Interviewer: The target is a DUF2293 domain-containing protein from Brucellaceae, and the site is mostly helical. What chemical problem does it pose for an antibody?

Designer: It is a mixed surface. Leucines, a tyrosine and a tryptophan offer greasy and aromatic area, while aspartates and glutamates sit close by. A binder has to bury the first group without leaving the second unanswered, and a side chain that suits one may be wasted on the other. Structures and outcomes alike are computer predictions here; no assay has measured any of them.

Interviewer: Here are the sequences, with residues numbered straight along each chain.
Target: MAVSAKRRKDIAQALTLLAPRMPFYDAEQIREAASAPHMRALTAQNAVRLAALAYIRHIYTDYDKLRDEGLDKDSALYWINDQVIEILNQWSATKLMSDSDHSIIP
Starting antibody, VH and VL: VH: EVQLVESGGGLVQPDGSLRLSCAVSGYSILSRSIWNWIRQTPGKGLEWVASVNGLGITFYNPSVKGRITISRDGSKNTFYLQMNSLRAEDTAVYYCAKASGRRGTHGLDVWGQGTLVTVSS VL: DIQLTQSPSSLSASVGDRVTITCRASKSLSLLRNNRLNWYQQKPGRAPKLLIYAASNLQSGVPSRFSGSGSGTDFTLTISSLQPEDFATYYCQQSYNLPSTFGQGTKVEIK

Folding the sequences together gives this model.
């Protein structure tokens, strides 16, 4: 339920660092999702990355439409790759595209 | 221009392991493209093996899942195929290839020259 | 898995002939009004080369004698006037869903 004041601050700082041009409304949604209890074991940066990518997938891509048409999860994820990248570029969120993101792999 | 070069092929014993590398030049593997391994056998033609995208998300053909791992290293602009528990049916020429395109266009537009993997029988 | 069946498996033709190769999918490849079917040419000892993407779009640098058509489950690659350099094996590939799959190939031999 409650996320510590420190954790909430760390999440907000991570969000600003990772996606500096993210619109305010999207930032509010992602900050709340990254504060979910199931993300508590992750670093703030990894929680924000995971929450941001899931948010983009459902809000800014055809992912849900493809799933509704019967594609399995992997096929839908494969298909929407360029839609996700386009949003990340608009948000100047280039750090989310790095494969040196050891901070995400536990 | 974008170029892909495979390495690491060779002769390997059954149940052995081998790691293939695909060095990419002229384009960042962390960009919007999807990076693929495709293999070709004389009798079966072309088979998609595995892919990794710019976000590090991996995809596998069910026929190889559990034995084969795709990975990448952005600092070397290289992606890899780790193959374990190799069998005779894994004998093939292995290509790395770039898939790019917008919504519904995922043609493999750049290919490496191929590297031969032979699992001794 | 989506199976792709090419016809014929091989053919012989003369320079200047119109050549037609078909690819039939076990499931419709139409997704959001885009047909997820690609065509490749492969010469012996070489990697495949993309010719046509999304059923009908000519890849940059590919001669205009190559064209693709079809939708849903039935697709055609056409070479309007066969040239000696067109001796090769041709493959269709679906990028509709995973695993991505290829046809068995069509070998074109020049008489």
């Amino acid at each position: 339920m409650a996320v510590s004041a420190k954790r909430r601050k760390d999440i907000a700082q991570a969000l600003t660092l990772l996606a500096p041009r993210m619109p305010f409304y999207d930032a509010e949604q992602i900050r709340e999702a990254a504060s979910a209890p199931h993300m508590r074991a992750l670093t703030a940066q990894n929680a924000v990355r995971l929450a941001a990518l899931a948010y983009i997938r459902h809000i800014y891509t055809d992912y849900d439409k493809l799933r509704d048409e019967g594609l399995d999860k992997d096929s839908a994820l494969y298909w929407i790759n360029d839609q996700v990248i386009e949003i990340l570029n608009q948000w100047s969120a280039t750090k989310l595209m790095s494969d040196s993101d050891h901070s995400i792999i536990p | 221009e974008v170029q892909l070069v495979e390495s690491g092929g060779g002769l390997v014993q059954p149940d052995g392991s081998l790691r293939l590398s695909c060095a990419v030049s002229g384009y960042s593997i962390l960009s919007r493209s999807i990076w693929n391994w495709i293999r070709q056998t004389p009798g079966k033609g072309l088979e998609w093996v595995a892919s990794v995208n710019g976000l590090g998300i991996t995809f596998y053909n069910p026929s190889v899942k559990g034995r084969i791992t795709i990975s990448r290293d952005g600092s070397k602009n290289t992606f890899y195929l780790q193959m374990n528990s190799l069998r005779a049916e894994d004998t093939a020429v292995y290509y790395c290839a770039k898939a790019s395109g917008r919504r519904g266009t995922h043609g493999l537009d750049v290919w490496g020259q191929g590297t031969l993997v032979t699992v001794s029988s | 898995d989506i199976q792709l069946t090419q016809s014929p498996s091989s053919l012989s033709a003369s320079v200047g002939d119109r050549v037609t190769i078909t690819c039939r999918a076990s499931k419709s490849l139409s997704l959001l009004r885009n047909n997820r079917l690609n065509w490749y040419q492969q010469k012996p000892g070489r990697a495949p080369k993309l010719l046509i993407y999304a059923a009908s779009n000519l890849q940059s640098g590919v001669p205009s004698r190559f064209s693709g058509s079809g939708s849903g489950t039935d697709f055609t690659l056409t070479i309007s006037s066969l040239q000696p350099e067109d001796f090769a094996t041709y493959y269709c590939q679906q990028s509709y869903n995973l695993p991505s799959t290829f046809g068995q190939g069509t070998k074109v031999e020049i008489k």
The first mutation is in the second heavy-chain loop, VH phenylalanine 59 to asparagine. Phe59 packs on target Asp74, Leu77 and Tyr78. Is the change predicted to strengthen or weaken the complex with the target?

Designer: Weakens it, by the prediction, so the starting design stays the current lead. Asn59 keeps only a marginal contact with target Asp74. VH His106 also loses its packing on target Tyr78, although the backbone of VL Leu32 gains a hydrogen bond to target Glu69. The likely reason is that a small, polar side chain cannot replace the greasy surface of phenylalanine.

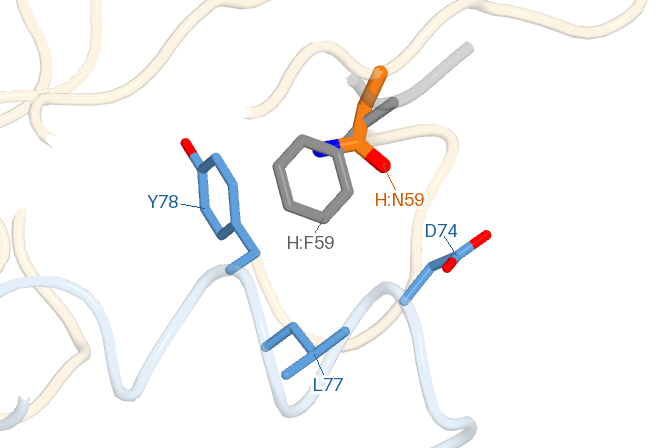
VH phenylalanine 59 to asparagine, with the old side chain in gray, the new one in orange, and target Asp74, Leu77 and Tyr78 in blue. Only one of the repeated predictions is pictured each time, with dashes for its possible hydrogen bonds; the discussion ignores those that don't recur across predictions.

Interviewer: The next round pairs VH leucine 30 to glycine with VL leucine 98 to lysine. Leu30 packs on target Asp99. Leu98 packs on target Asp74, Ser75 and Tyr78, and its backbone hydrogen-bonds to Ser75. Does this variant bind the target more tightly than the current lead does?

Designer: No, far less tightly, according to the prediction, and neither mutation is kept. The model cannot place either new residue with confidence, so there are no new contacts to read. Glycine has no side chain to pack, and lysine puts a charge where a greasy leucine was; either could plausibly hurt, and the pair cannot be split.

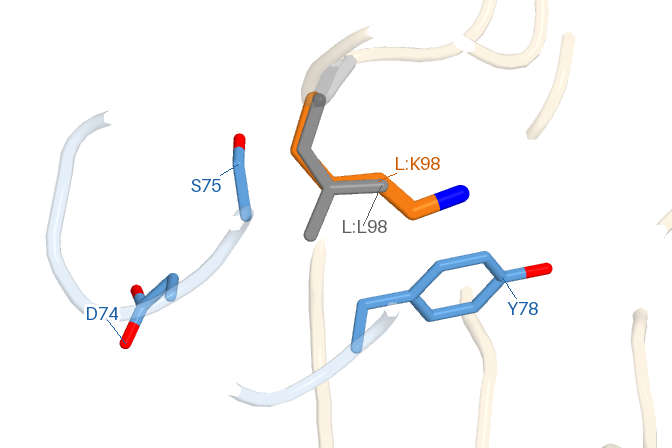
VL leucine 98 to lysine, beside target Asp74, Ser75 and Tyr78.

Interviewer: Now a single mutation in the first light-chain loop, VL leucine 32 to serine. Leu32 packs on target Asp62, Leu66 and Trp79. For predicted binding, is the variant an upgrade or a downgrade?

Designer: A downgrade, as modelled, and leucine stays. Ser32 makes no lasting contact with the target. It is probably too small and too polar to fill the place leucine holds against Leu66 and Trp79.

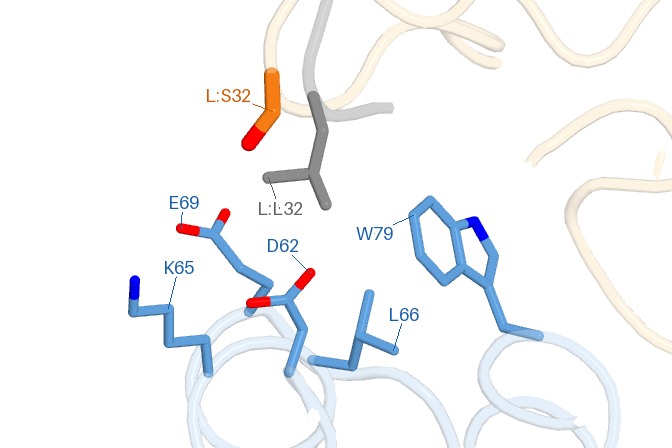
VL leucine 32 to serine, near target Asp62, Lys65, Leu66, Glu69 and Trp79.

Interviewer: Two VH mutations come together next: isoleucine 34 to asparagine and phenylalanine 59 to tyrosine. Ile34 packs on target Tyr78 and Asn81; Phe59 still covers Asp74, Leu77 and Tyr78. Is the complex predicted to be stronger or weaker?

Designer: Weaker, so both original residues stay. Asn34 still packs on target Tyr78 and gains a hydrogen bond to Asn81, while Tyr59 keeps Asp74 and Tyr78 but loses Leu77. The whole binder also settles differently. VH Leu30, Asn53 and His106 give up contacts with target Asp99, Asn81 and Tyr78 respectively, while VL Leu32 picks up Lys65 and a backbone hydrogen bond to Glu69. Both mutations add polarity, which may be the trouble, but their shares are unknown.

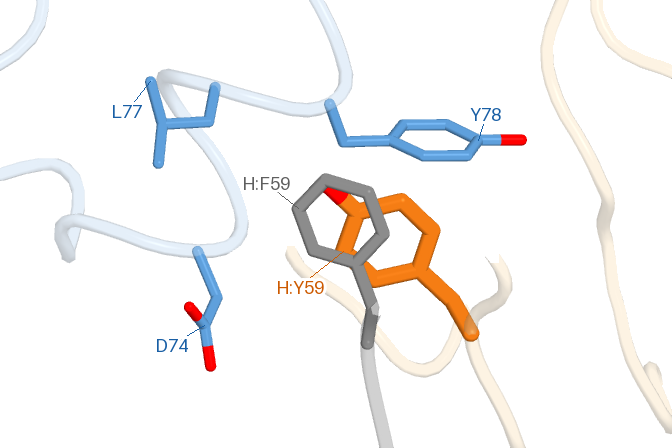
VH phenylalanine 59 to tyrosine, with target Asp74, Leu77 and Tyr78.

Interviewer: VH position 34 comes up again, isoleucine to aspartate, alongside VL arginine 36 to histidine. Ile34 has the same two partners, and Arg36 only grazes target Trp79. Is this variant expected to bind more tightly than the current lead?

Designer: No, much less tightly in the prediction, and the lead is unchanged. Neither new residue is placed confidently. A negative charge in isoleucine's greasy position is a plausible cause, but the histidine arrived with it and may share the blame.

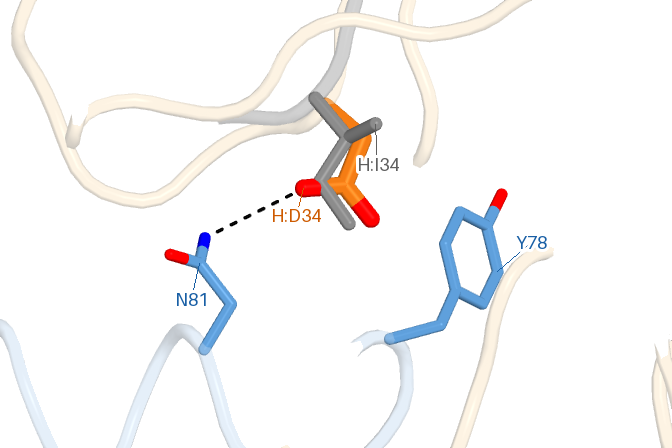
VH isoleucine 34 to aspartate, facing target Tyr78 and Asn81.

Interviewer: Then VH isoleucine 34 to glutamine, by itself. The old contacts are again target Tyr78 and Asn81. Upgrade or downgrade, as predicted?

Designer: A downgrade, and isoleucine remains. The Gln34 side chain packs on target Tyr78 and hydrogen-bonds to its backbone, but loses Asn81. The binder shifts: VH Ser51 now packs on and hydrogen-bonds to Tyr78, and the VL Leu32 backbone bonds to Glu69, while VH His106 leaves Tyr78 and Trp79 and VH Leu30 leaves Asp99. The new hydrogen bonds apparently do not repay the loss of a greasy side chain.

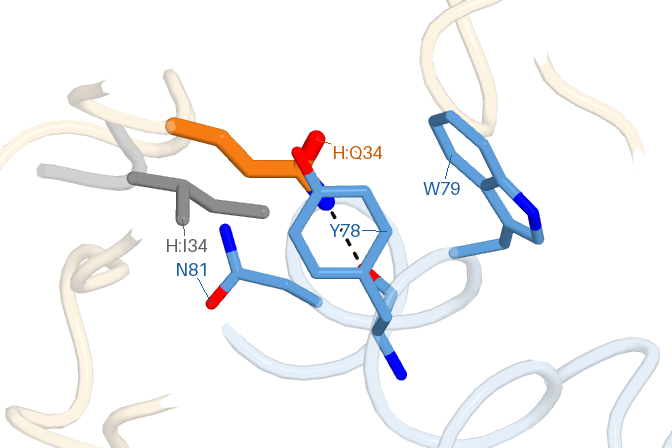
VH isoleucine 34 to glutamine, near target Tyr78, Trp79 and Asn81.

Interviewer: The next mutation is in the third heavy-chain loop, VH threonine 105 to serine. Thr105 has no lasting contact with the target. Does the prediction have it strengthening or weakening the complex?

Designer: Strengthening it, so Ser105 is carried forward in a new current lead. Serine doesn't touch the target either, and VH Leu30 even loses its packing on target Asp99. The contacts don't explain the gain.

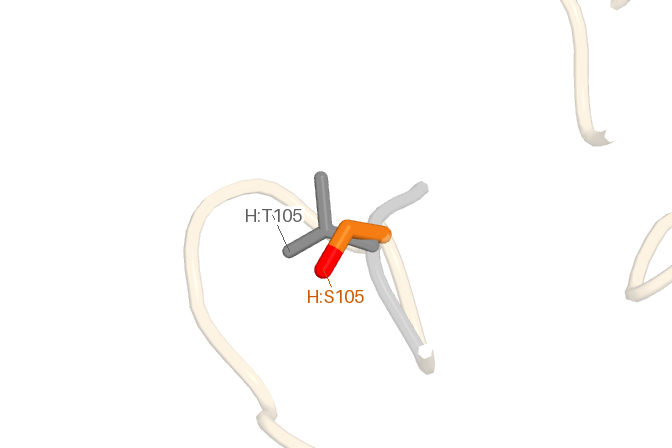
VH threonine 105 to serine, with no target residue close enough to be drawn.

Interviewer: On that lead, VL leucine 31 to methionine. Leu31 now packs on target Leu66. Is the variant predicted to bind more tightly?

Designer: No, less tightly, and leucine is retained. Yet Met31 packs on target Leu66, Glu69, Leu71 and Trp79, and VH Leu30 regains Asp99. On contacts alone this looks like an improvement, so they don't account for the result.

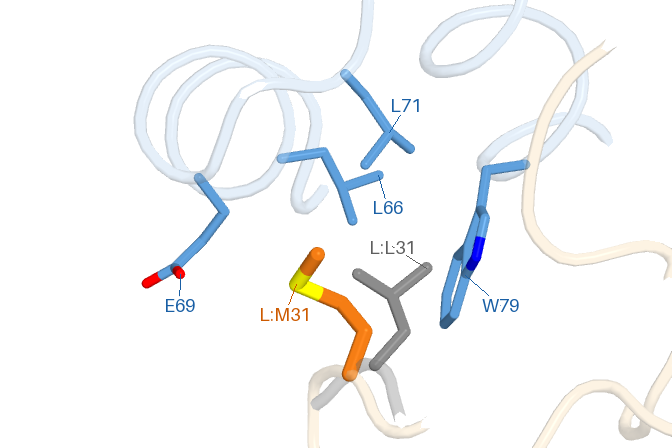
VL leucine 31 to methionine, among target Leu66, Glu69, Leu71 and Trp79.

Interviewer: Another VH pair: serine 51 to threonine and arginine 102 to isoleucine. Ser51 just reaches target Tyr78, and Arg102 just reaches Asp82. As a predicted binder, is this an upgrade or a downgrade?

Designer: A steep downgrade, and both mutations are dropped. Thr51 packs more firmly on target Tyr78, while Ile102 stays at the edge of Asp82. Losing a positive charge near an acid is a reasonable suspect, though threonine's part can't be ruled out.

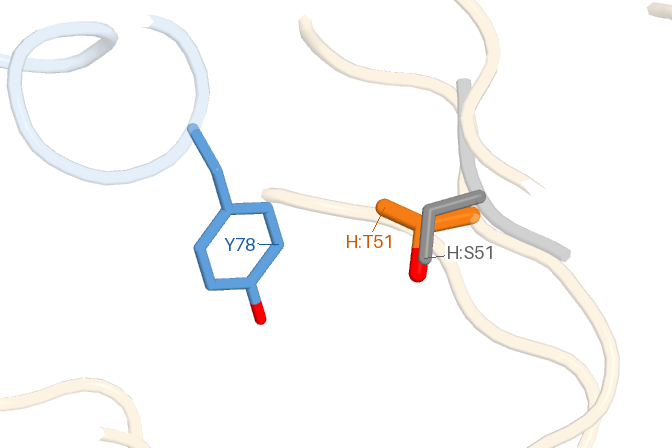
VH serine 51 to threonine, next to target Tyr78.

Interviewer: Back to VL leucine 31, this time to tryptophan. The leucine packs on target Leu66. Stronger or weaker, by the prediction?

Designer: Weaker, so Leu31 stays. Trp31 spreads over target Lys65, Leu66, Glu69 and Trp79, and VH His106 gains a hydrogen bond to Asp82; VL Leu32 loses Asp62. As with methionine, wider contact comes with a worse prediction, and the contacts don't say why.

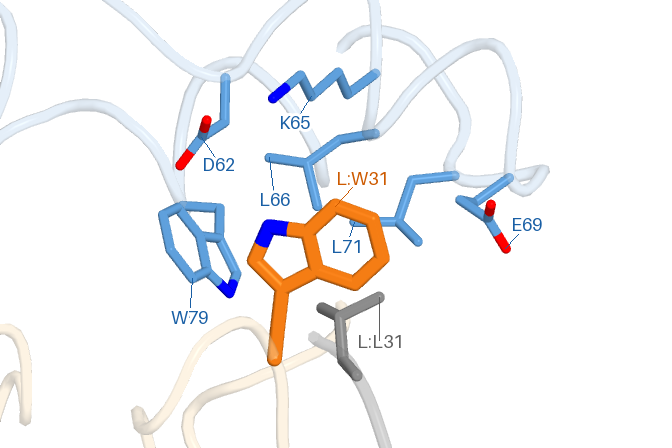
VL leucine 31 to tryptophan, with target Asp62, Lys65, Leu66, Glu69, Leu71 and Trp79.

Interviewer: VL leucine 98 to methionine is next. Leu98 packs on target Asp74, Ser75 and Tyr78 and makes its backbone hydrogen bond to Ser75. Is tighter binding predicted than for the current lead?

Designer: No, far less tight, and the lead keeps its leucine. Met98 retains the backbone hydrogen bond and the packing on target Ser75 and Tyr78, but loses Asp74. That is a modest change in contacts for so large a predicted drop, and it leaves most of the drop unexplained.

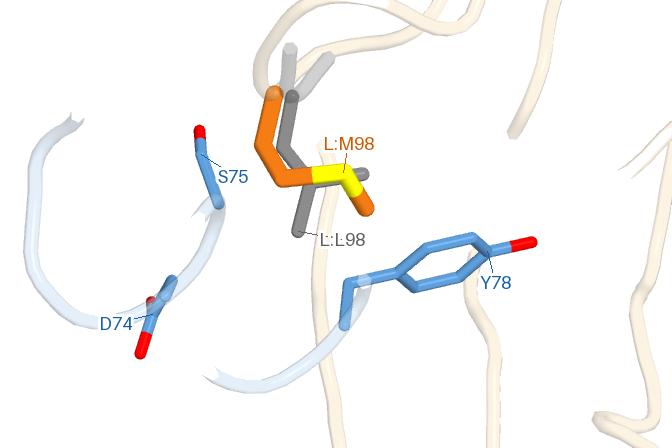
VL leucine 98 to methionine, against target Asp74, Ser75 and Tyr78.

Interviewer: Now VH asparagine 53 to glutamine with VL asparagine 97 to leucine. Asn53 hydrogen-bonds to target Asn81; Asn97 has a slight contact with Ser75. Upgrade or downgrade, as modelled?

Designer: A large downgrade, and neither is adopted. Gln53 packs on target Asn81 without the hydrogen bond, and Leu97 turns to packing on Leu71. The lost hydrogen bond may matter, but the leucine could be equally responsible.

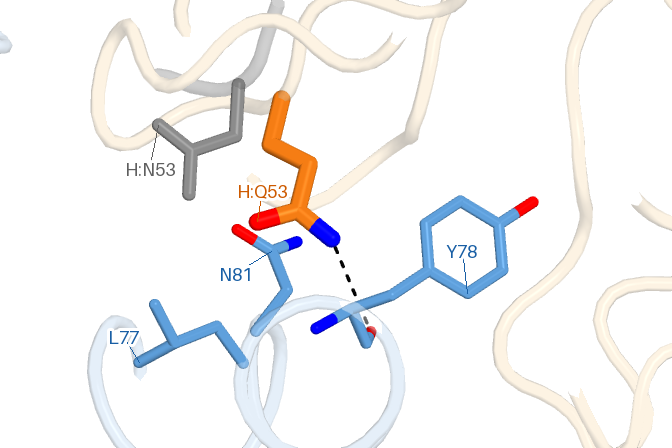
VH asparagine 53 to glutamine, near target Leu77, Tyr78 and Asn81.

Interviewer: Next, VH glycine 54 to methionine together with VL arginine 36 to methionine. Gly54 skims target Met97, and Arg36 packs on Trp79. Does the pair strengthen or weaken the predicted complex?

Designer: Weakens it, and the lead stands. Met54 packs on target Asn81 and Ile85, and VL Leu32 adds Lys65, but Met36 nearly loses Trp79. The lost arginine packing is a possible cost; the round can't separate it from any harm done by the bulkier residue at 54.

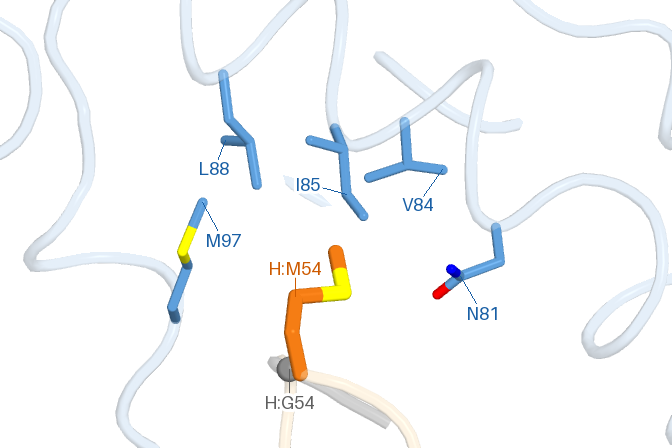
VH glycine 54 to methionine, by target Asn81, Val84, Ile85, Leu88 and Met97.

Interviewer: Two mutations in the third heavy-chain loop: VH glycine 101 to aspartate and histidine 106 to arginine. Gly101 lies at the edge of target Asp82. His106 packs on Tyr78 and Trp79, with its side chain hydrogen-bonded to the Tyr78 backbone. Is the variant predicted to bind more tightly?

Designer: No, far less tightly, so glycine and histidine stay. Arg106 keeps the old contacts and adds a hydrogen bond to the Trp79 backbone and a salt bridge with target Asp82. VL Leu32 gains Lys65 too. Asp101 still sits by Asp82, where like charges may repel, but the pair leaves that unproven.

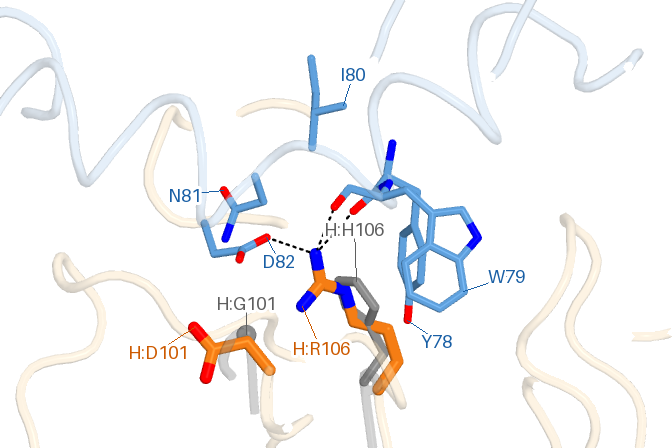
VH glycine 101 to aspartate and histidine 106 to arginine, near target Tyr78, Trp79, Ile80, Asn81 and Asp82.

Interviewer: Then VH isoleucine 57 to threonine with VL tyrosine 96 to arginine. Ile57 has no lasting target contact; Tyr96 packs on target Leu71. Upgrade or downgrade, by prediction?

Designer: An upgrade. Thr57 and Arg96 join Ser105 in the current lead. Arg96 packs on target Leu71 just as tyrosine did, and Thr57 still touches nothing there. The contacts don't explain the gain or show which mutation brings it.

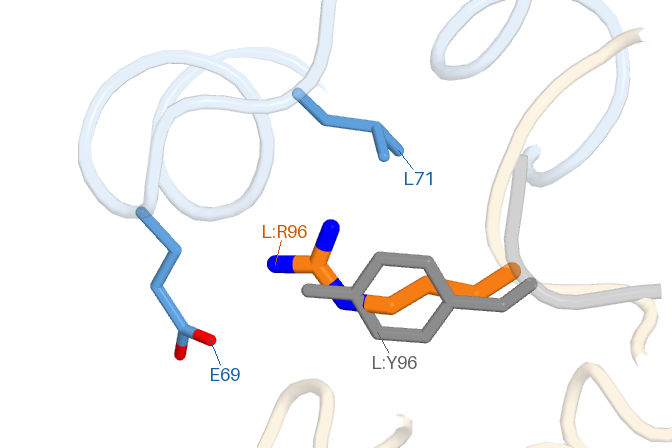
VL tyrosine 96 to arginine, beside target Glu69 and Leu71.

Interviewer: On this lead, VH arginine 32 to lysine. Arg32 packs on target Asp82 and Ile85, forms a salt bridge with Glu86, and has a backbone hydrogen bond to Asn81. Is the complex predicted to strengthen or weaken?

Designer: It strengthens, and Lys32 enters the current lead. Lysine keeps all of those contacts and adds packing on target Glu86. VH Arg102 gains a salt bridge with Glu86 and a backbone hydrogen bond to Asp82, while VH Leu55 gives up Leu53 and Ile85. The extra charge pairing through Arg102 is a likely contributor.

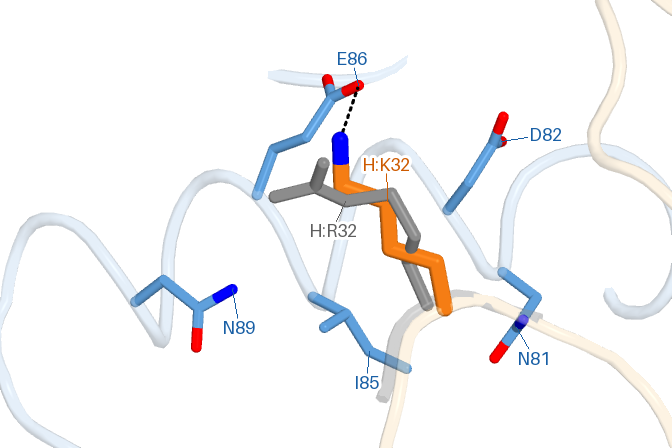
VH arginine 32 to lysine, with target Asn81, Asp82, Ile85, Glu86 and Asn89.

Interviewer: Next door, VH serine 31 to aspartate. Ser31 only brushes target Ile85. Does the prediction make it a tighter binder than the current lead?

Designer: No, about equally tight, so serine is kept. Asp31 brushes target Ile85 and Asn89. VH Leu55 trades Leu88 for Ile85, and VH Arg72 swaps a hydrogen bond to the Met97 backbone for a salt bridge with Asp101. These exchanges may roughly cancel.

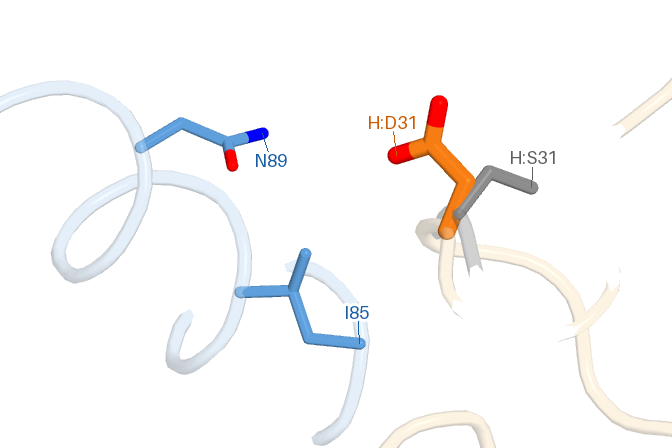
VH serine 31 to aspartate, near target Ile85 and Asn89.

Interviewer: And VH phenylalanine 59 to leucine with arginine 102 to lysine? Phe59 packs on target Asp74, Leu77 and Tyr78. Arg102 packs on Trp79, Asp82 and Gln83, forms salt bridges with Asp82 and Glu86, and has a backbone hydrogen bond to Asp82. Upgrade or downgrade, as predicted?

Designer: A severe downgrade, and both are rejected. Leu59 loses target Leu77, and Lys102 loses every lasting contact. VH Ser33 gains backbone hydrogen bonds to Asn81 and Asp82, but Lys32 loses its own to Asn81 and Leu55 loses Leu88. Lysine keeps the positive charge, so charge alone evidently doesn't hold position 102 in place. The blame is still shared with Leu59.

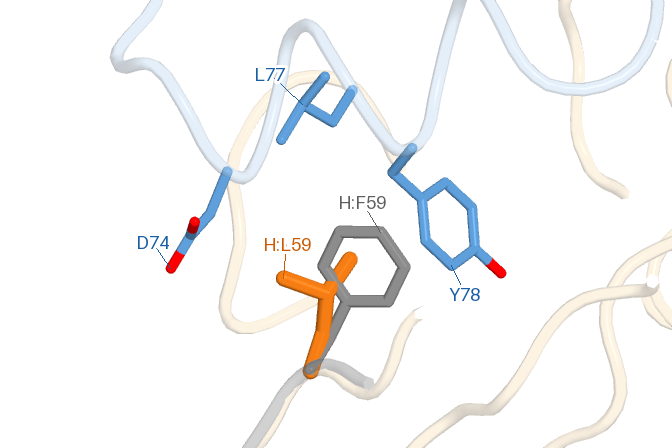
VH phenylalanine 59 to leucine, against target Asp74, Leu77 and Tyr78.

Interviewer: Which design finishes best?

Designer: The lead carrying VH Lys32, Thr57 and Ser105 with VL Arg96. It is predicted to bind far better than the starting design, with a confidently modelled interface.
Final antibody, VH and VL: VH: EVQLVESGGGLVQPDGSLRLSCAVSGYSILSKSIWNWIRQTPGKGLEWVASVNGLGTTFYNPSVKGRITISRDGSKNTFYLQMNSLRAEDTAVYYCAKASGRRGSHGLDVWGQGTLVTVSS VL: DIQLTQSPSSLSASVGDRVTITCRASKSLSLLRNNRLNWYQQKPGRAPKLLIYAASNLQSGVPSRFSGSGSGTDFTLTISSLQPEDFATYYCQQSRNLPSTFGQGTKVEIK

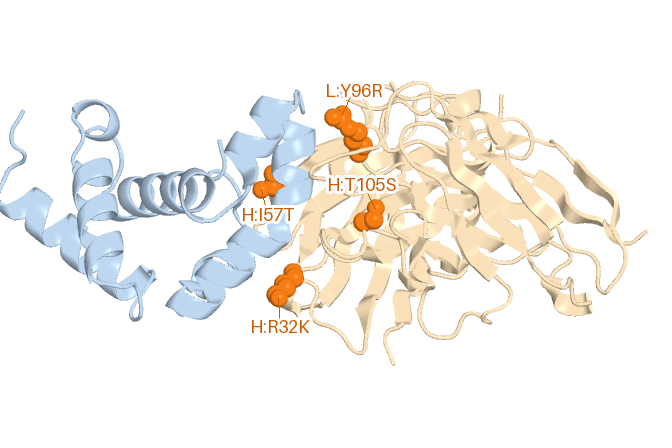
The whole final complex, with the target in pale blue, the binder in pale orange, and the side chains that differ from the start as orange spheres.

Interviewer: So what does this target want from a binder?

Designer: The predictions favor greasy side chains over the target's Leu66, Tyr78 and Trp79 surface. VH Phe59 should stay large and aromatic: asparagine fails alone, and tyrosine and leucine fail in pairs. VH Ile34 should stay greasy, since glutamine fails alone and asparagine and aspartate fail in company. VL Leu31, Leu32 and Leu98 are best left as leucine; even methionine is predicted to hurt at 31 and 98.

Around target Asp82 and Glu86, the predictions favor positive charge: lysine at VH 32, and probably arginine at VH 102, though both replacements there were tested with partners. Arginine at VL 96 is acceptable beside Leu71, with its own benefit unproven. VH Asn53, Gly54, Gly101 and His106 and VL Arg36 are safer unchanged, with the same doubt about paired mutations.

Avoid polar swaps in the greasy positions, and be wary of new negative charge near Asp82. Above all, don't judge a mutation by added contacts alone: both replacements at VL 31 touch more of the target and are still predicted to bind worse.